Interviewer: What is the target, and where does the binder sit?

Designer: The target is parafibromin, and the binder is a nanobody. Its site spans helices, strands and a loop, and is rich in charged side chains. All structures and binding outcomes here are computational predictions, not measurements.

Interviewer: The target sequence is: MAISDWCLLFLVNTTAFVLSLANSSRTPIIIIPAATTSLITMLNAKDLLQDLKFITSEDKKKQGIQRDNEVLLQRRKDQVQPGGATISVTVPYRVIDQPLKLAPQDWDRVVAVFVQGPAWQFKGWPWLLPDGSPVDIFAKIRAFHLKYDEARMDPNVQKWDVTVLELSHHKRHLDRPVFLRFWETLDRYMVKHKSHLRF

The starting nanobody, our first baseline, is: QVQLQESGGGLVQAGGSLRLSCKASGIRFIFQEQTWYRQAPGKERELVALIGRAGIIKTVDSVKGRFTISRDNVQNTVYLEMNNLKPEDTAVYYCNAERTNRLTDYWGQGTQVTVSS

A model of the two together, with the target as the first chain:
Amino acid sequence: MAISDWCLLFLVNTTAFVLSLANSSRTPIIIIPAATTSLITMLNAKDLLQDLKFITSEDKKKQGIQRDNEVLLQRRKDQVQPGGATISVTVPYRVIDQPLKLAPQDWDRVVAVFVQGPAWQFKGWPWLLPDGSPVDIFAKIRAFHLKYDEARMDPNVQKWDVTVLELSHHKRHLDRPVFLRFWETLDRYMVKHKSHLRF
Amino acid sequence: QVQLQESGGGLVQAGGSLRLSCKASGIRFIFQEQTWYRQAPGKERELVALIGRAGIIKTVDSVKGRFTISRDNVQNTVYLEMNNLKPEDTAVYYCNAERTNRLTDYWGQGTQVTVSS
Repeated sequence: MAISDWCLLFLVNTTAFVLSLANSSRTPIIIIPAATTSLITMLNAKDLLQDLKFITSEDKKKQGIQRDNEVLLQRRKDQVQPGGATISVTVPYRVIDQPLKLAPQDWDRVVAVFVQGPAWQFKGWPWLLPDGSPVDIFAKIRAFHLKYDEARMDPNVQKWDVTVLELSHHKRHLDRPVFLRFWETLDRYMVKHKSHLRF
Repeated sequence: QVQLQESGGGLVQAGGSLRLSCKASGIRFIFQEQTWYRQAPGKERELVALIGRAGIIKTVDSVKGRFTISRDNVQNTVYLEMNNLKPEDTAVYYCNAERTNRLTDYWGQGTQVTVSS
């Protein structure tokens, strides 16, 4: 590696390191697809994952909502305290759709990815195998795919055996269990693999 | 019908070694995550070691360097090699297999490990 490549990496990491210090070092990161055809986008991620109800990105655009570079979720959950009492707590999660801008040290905070389907979504990621296969990525973090129940299953999604979350196209009262399943799956992973993060 | 069968437990003196085995039928371990848990009397069940779908291993700090998890995909068996055993390792050890995309897990019946001082 040329000396100039090391200098550029250091400068980029310095800037990203300062931005990472502005965020809690224990806040988990969820990656979503950047594609505008994704059912989850930076426009609706808060509605889906925080409020547990599906609103299309098109409807969010009609409301005048503009995209941010990141979304901070405030997840409410019940925690059992010592002695058996239950309290409601709020836990932050960071949602992004441009993971290649993460500083190298921030990748340890990545806990979930929403898979669009095409393998090129993972181009440039750490843990990508030389043949372009993302199987090591899915071994390190939990992978999810959001689709309508009537839609065909993407061949890569099927091959990779990721967690598929199916939405009814019409019955909005069925949304909450879908997103609760996302959180239950993620919590079980984080207990086993990411106990050093706040969740 | 999925079944997990633990074996290899028993009584051993402090400093000794045991090798636990967990053999599965009805599922293929290569597609699952396997975890060894233990539960001492009056305590909560705790994770000891796990081996993931891609062979990624995690071992808790209290047993790191003494316990080693491994998997034989041909025999469909996961192992826990326990060395330099201490009285505080005394517990029932349980094998767990989990398919995370289904929120489904399976448990063995447990095998007793007793470490005498």

How do they meet?

Designer: Numbering runs sequentially along each chain, not by an antibody scheme, and every residue we discuss above 117 is the target's. In the binder's CDR3 loop, E98 and D105 pair with the target's basic helix at R188, while R99, N101 and R102 engage its acidic D161. CDR1 and CDR2 contact target K192 and H193.

Interviewer: With L50F, is binding tightened or loosened?

Designer: Loosened, by the prediction. L50 in CDR2 rests against target K192 and H193. The mutant has no reliable pose, so I can only infer that the ring is too bulky there.

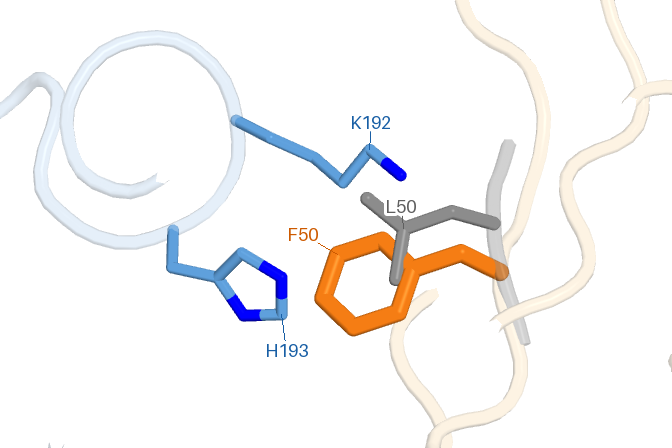
L50F beside target K192 and H193, with the old side chain gray, the new one orange and target residues blue. These views use one predicted model apiece and draw its polar contacts as dashes; the text goes by what most predictions agree on, which may be fewer bonds.

Interviewer: How would N101K change engagement with the target?

Designer: It weakens predicted engagement. N101 hydrogen-bonds to the side chain and backbone of target D161 and touches T163. The longer lysine may not fit this arrangement, though its placement is uncertain.

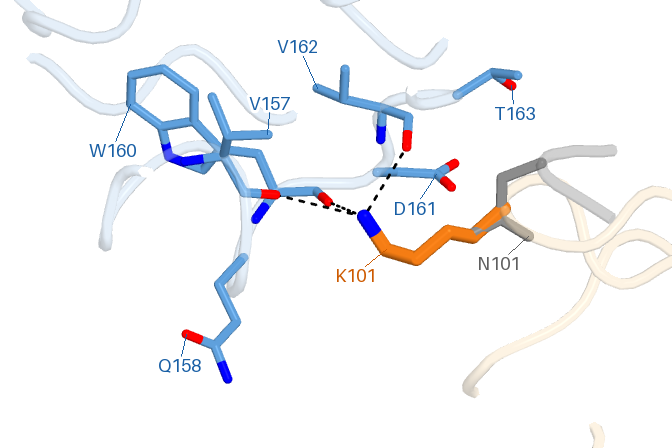
N101K with target V157, Q158 and W160 through T163.

Interviewer: Is the mutant combining E98D and N101K predicted to bind more strongly?

Designer: No, it appears to bind more weakly. E98 forms salt bridges with target R188 and K192. Aspartate keeps the charge but may lack the reach. No dependable pose emerges, and N101K could explain the loss by itself.

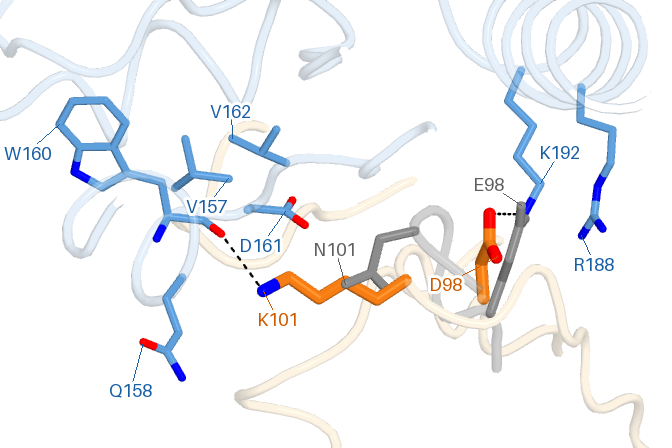
E98D and N101K with target residues including D161, R188 and K192.

Interviewer: Does L103E tighten or loosen binding?

Designer: It loosens it, in the model. L103 in CDR3 lies against target E184 and T185, and its backbone bonds to R188. The mutant's position is unresolved, but a glutamate could be repelled by E184.

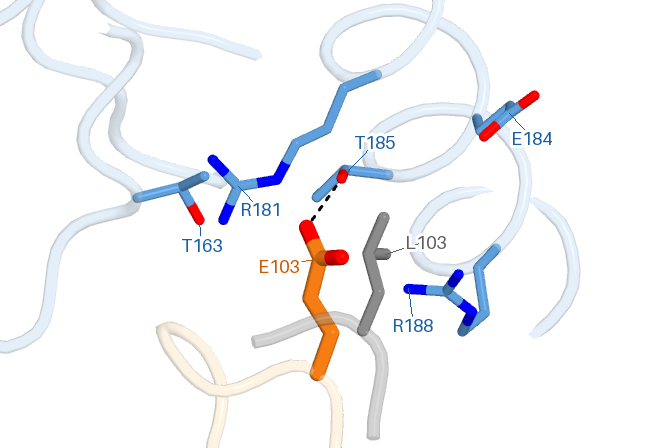
L103E with target T163, R181, E184, T185 and R188.

Interviewer: What would I56Y with E98N do to engagement?

Designer: The pair is expected to weaken it. I56 in CDR2 touches target A139, where tyrosine may be too large, and neutral asparagine cannot keep E98's salt bridges. The new contacts are unknown, and either mutation could be responsible.

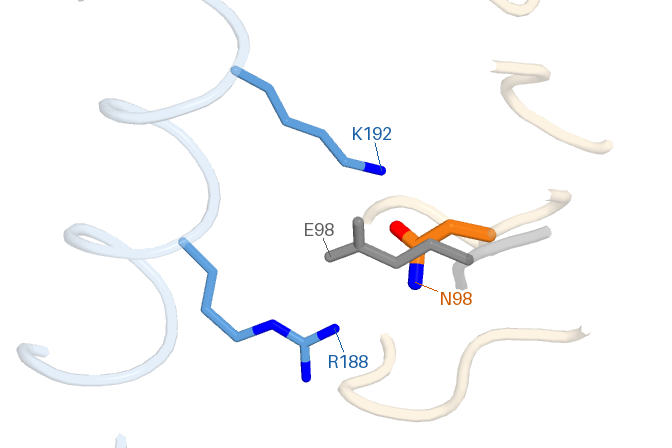
E98N with target R188 and K192.

Interviewer: Does N96Q with R99N give stronger predicted binding?

Designer: No, weaker. In CDR3, N96 only grazes target K192, while R99 forms a salt bridge with D161. The mutant cannot be placed reliably, so the contacts leave the cause open.

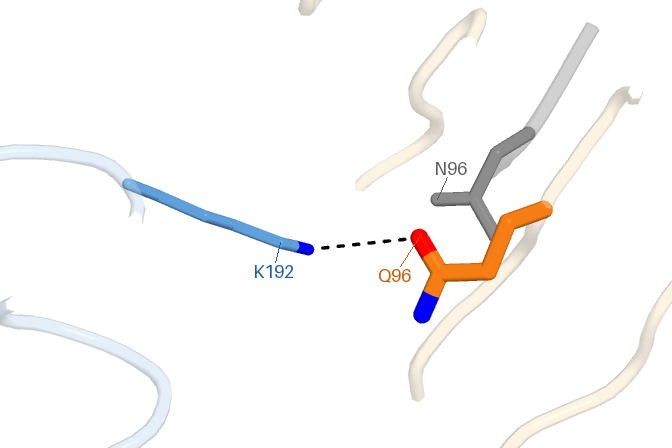
N96Q beside target K192.

Interviewer: With R99D, is binding tightened or loosened?

Designer: Tightened, according to the prediction, so this becomes the baseline. The contacts don't explain it. The salt bridge to target D161 goes, and D99 finds no lasting partner. Binder N101 also loses its bond to D161's backbone, and binder R53 comes close to the similarly charged R142. Reducing positive charge near a largely basic site may help, although the earlier mutant containing R99N shows no benefit.

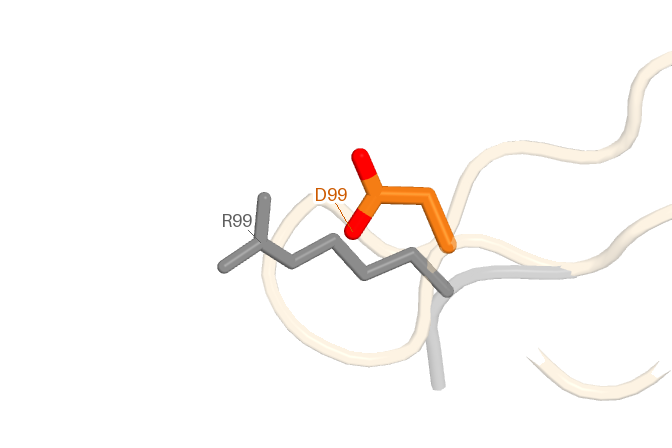
R99D, with the old binder laid onto the new pose and no target residue close enough to draw.

Interviewer: How would E98W with D105E change engagement?

Designer: It sharply weakens predicted engagement. Both original residues pair with target R188, and E98 also with K192. Tryptophan replaces a charge with bulk, while glutamate lengthens the other acid. Disrupted salt bridges seem likely, but there is no trustworthy pose to check.

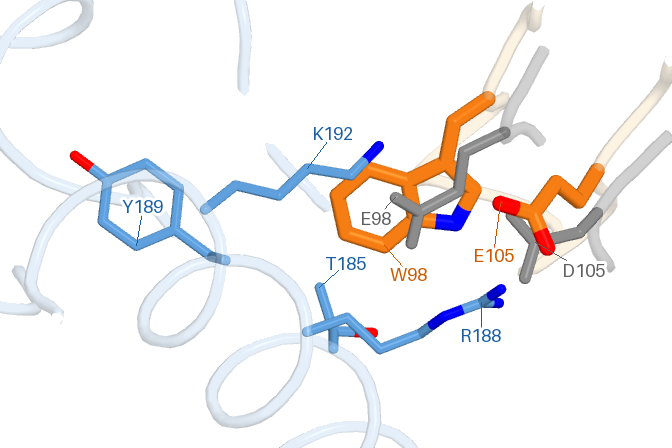
E98W and D105E with target T185, R188, Y189 and K192.

Interviewer: Is the L50K and T100Y mutant predicted to bind more strongly?

Designer: No, far more weakly, and without a settled pose. Lysine would put positive charge where L50 meets target K192. Tyrosine may be too large to preserve T100's hydrogen bond from CDR3 to target R142.

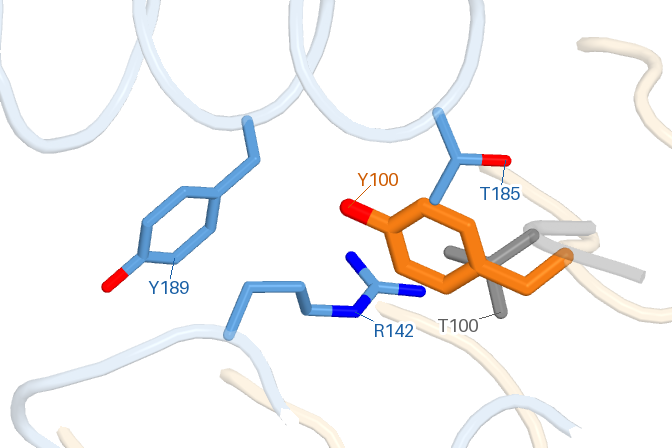
T100Y, with the mutant laid onto the earlier design's pose, beside target R142, T185 and Y189.

Interviewer: Do R53N and A54R together tighten or loosen binding?

Designer: They tighten it in the model, and both carry forward. In CDR2, R53 pairs with target D161 but sits near positive R142, whereas N53 makes no persistent contact. A54 only brushes D161, whereas R54 hydrogen-bonds to the backbone of target W160. Elsewhere, N101's backbone gains a bond to R181, and L50 loses contact with K192. Moving the arginine along may relieve repulsion while keeping a hold on the target's loop.

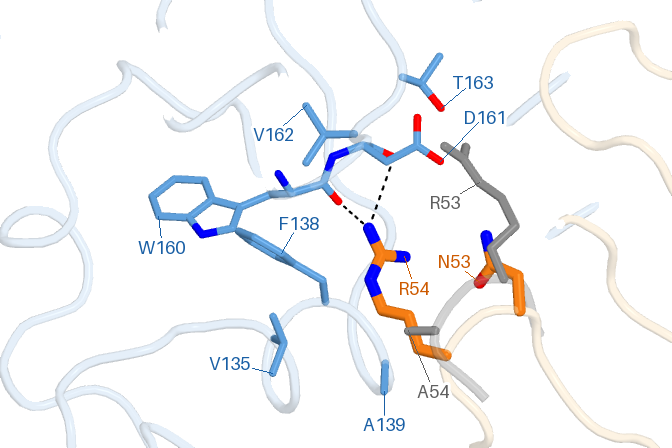
R53N and A54R with target residues including V135, W160 and D161.

Interviewer: How would E98Y with L103Q affect engagement?

Designer: Predicted engagement falls steeply. Tyrosine cannot replace E98's salt bridges, and glutamine puts a polar group where L103 nestles against target E184, T185 and R188. Both could loosen the grip on that helix, though the mutant's contacts are unresolved.

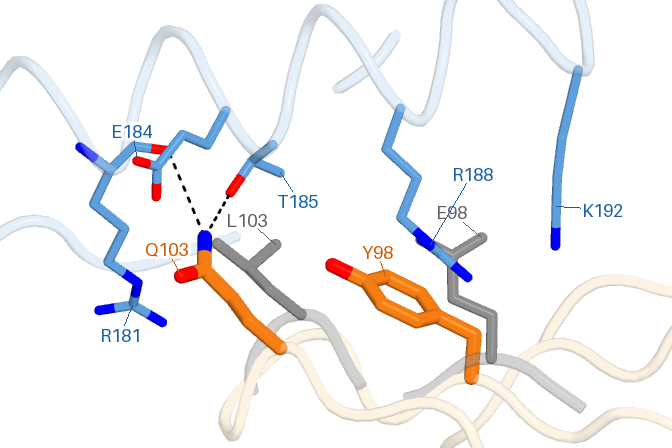
E98Y and L103Q with target R181, E184, T185, R188 and K192.

Interviewer: Is L50T with R54L predicted to bind more strongly?

Designer: No, much more weakly, with no convincing placement. Threonine offers less surface than L50 for meeting target H193, and leucine's side chain cannot make R54's hydrogen bond to W160. Either loss might matter.

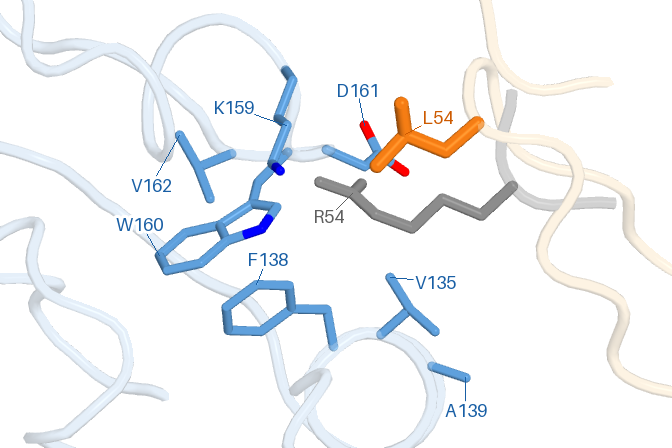
R54L with target V135, F138, A139 and K159 through V162.

Interviewer: With E98D and L103P, is binding tightened or loosened?

Designer: Greatly loosened, by the prediction. Aspartate shortens the acid reaching target R188 and K192. Proline constrains the backbone where L103 bonds to R188, and may distort CDR3. Without a reliable pose, that remains inference.

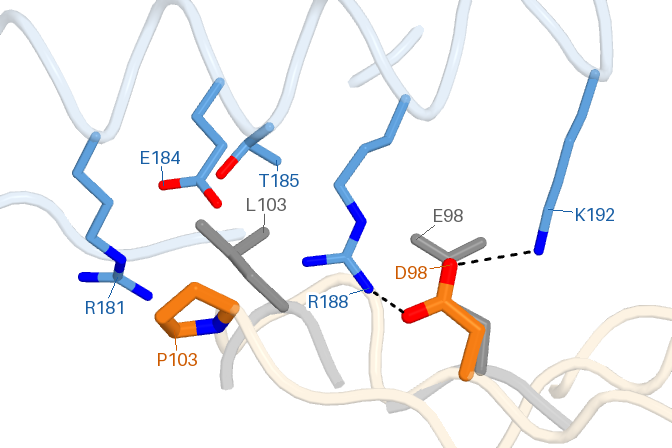
E98D and L103P with target R181, E184, T185, R188 and K192.

Interviewer: How would N101K with L103G change engagement?

Designer: It greatly strengthens predicted engagement, and both join the baseline. Beforehand, N101 has just its backbone bond to target R181. K101 instead hydrogen-bonds to the backbones of V157, Q158, W160 and V162, and lies against V164, pairing with it backbone to backbone. Lysine's positive tip suits such a cluster of carbonyl oxygens. G103 gives up leucine's packing, but its backbone bonds to T185 as well as R188. Binder E98 adds a salt bridge to R142, N53 bonds to D161, and L50 regains K192.

Glycine may let CDR3 bend so that lysine fits, which would explain why N101K fares poorly earlier. However, the baseline has also changed since then, so L103G cannot take sole credit.

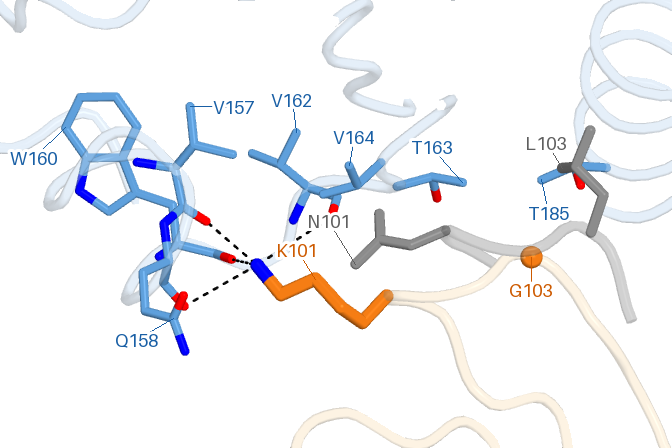
N101K and L103G, with the old binder laid onto the new pose, near target V157, Q158, W160, V162, V164 and T185.

Interviewer: Is the G52S and T100I mutant predicted to bind more strongly?

Designer: Yes, it appears to, and both mutations are kept. Position 52 in CDR2 has no stable target contact before or after. I100 retains the backbone bond to target T163 and rests against D161, giving up threonine's hydrogen bond to D161 and its contacts with R142. Binder T35 gains a hydrogen bond to K192, while R54 loses a salt bridge with D136. This exchange doesn't clearly explain the gain, and neither mutation is tested alone.

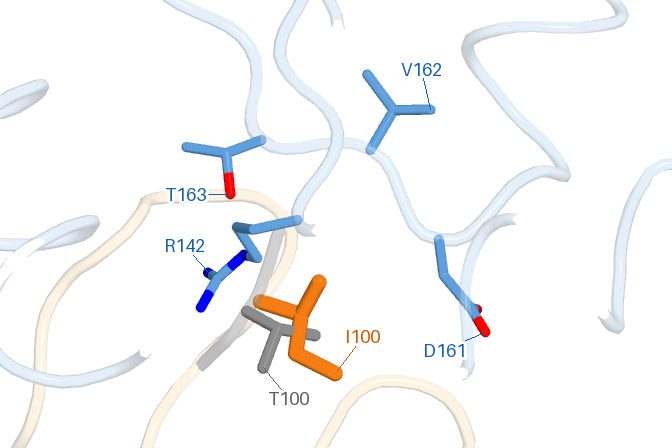
T100I with target R142, D161, V162 and T163.

Interviewer: Do F31I and L50I tighten or loosen binding?

Designer: They loosen it in the model, so the baseline stays. F31 in CDR1 leans on target K159, a contact I31 doesn't maintain. I50 keeps K192 but loses H193, and T35's bond to K192 disappears. Both replacements are hydrophobic, so shape probably matters at one or both positions.

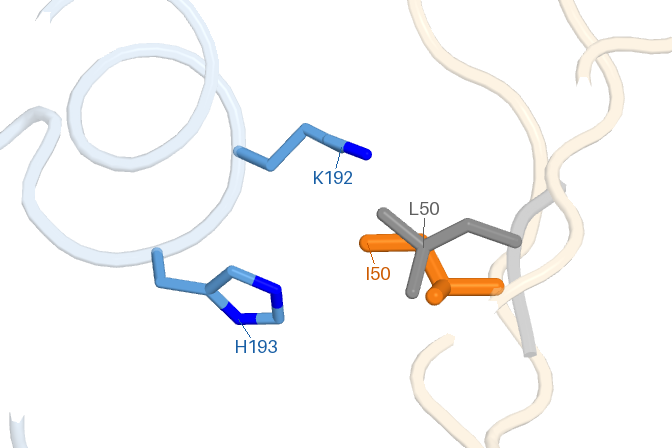
L50I beside target K192 and H193.

Interviewer: Which design comes out best overall?

Designer: The one carrying G52S, R53N, A54R, R99D, T100I, N101K and L103G. It has a confidently modelled interface and far stronger predicted binding than the start. Its sequence is: QVQLQESGGGLVQAGGSLRLSCKASGIRFIFQEQTWYRQAPGKERELVALISNRGIIKTVDSVKGRFTISRDNVQNTVYLEMNNLKPEDTAVYYCNAEDIKRGTDYWGQGTQVTVSS

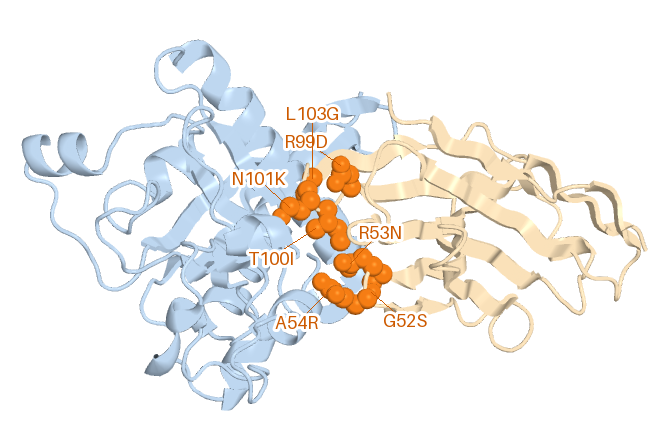
The final complex, with the target pale blue, the binder pale orange and side chains that differ from the start as orange spheres.

Interviewer: What does this target want from a binder?

Designer: The predictions favor acids facing its basic patch, with binder E98 reaching R142, R188 and K192, and D105 pairing with R188. They favor lysine at 101 against the target backbone from V157 to V162, in combination with glycine at 103, and a CDR3 backbone that bonds to T163, V164, R181, T185 and R188.

Around that core, the preferred design has leucine at 50 against K192 and H193, supported by hydrogen bonds from binder E33, T35 and K58, and an aromatic F31 on K159. Polar N53, positive R54 and hydrophobic I100 surround target D161.

The predictions argue against phenylalanine at 50, glutamate at 103, and adding lysine at 101 to the starting design alone. Every mutant replacing E98 or L50 also fares worse, though most carry a second mutation. The safer choice is to preserve both, and to judge CDR3 mutations together with their neighbors.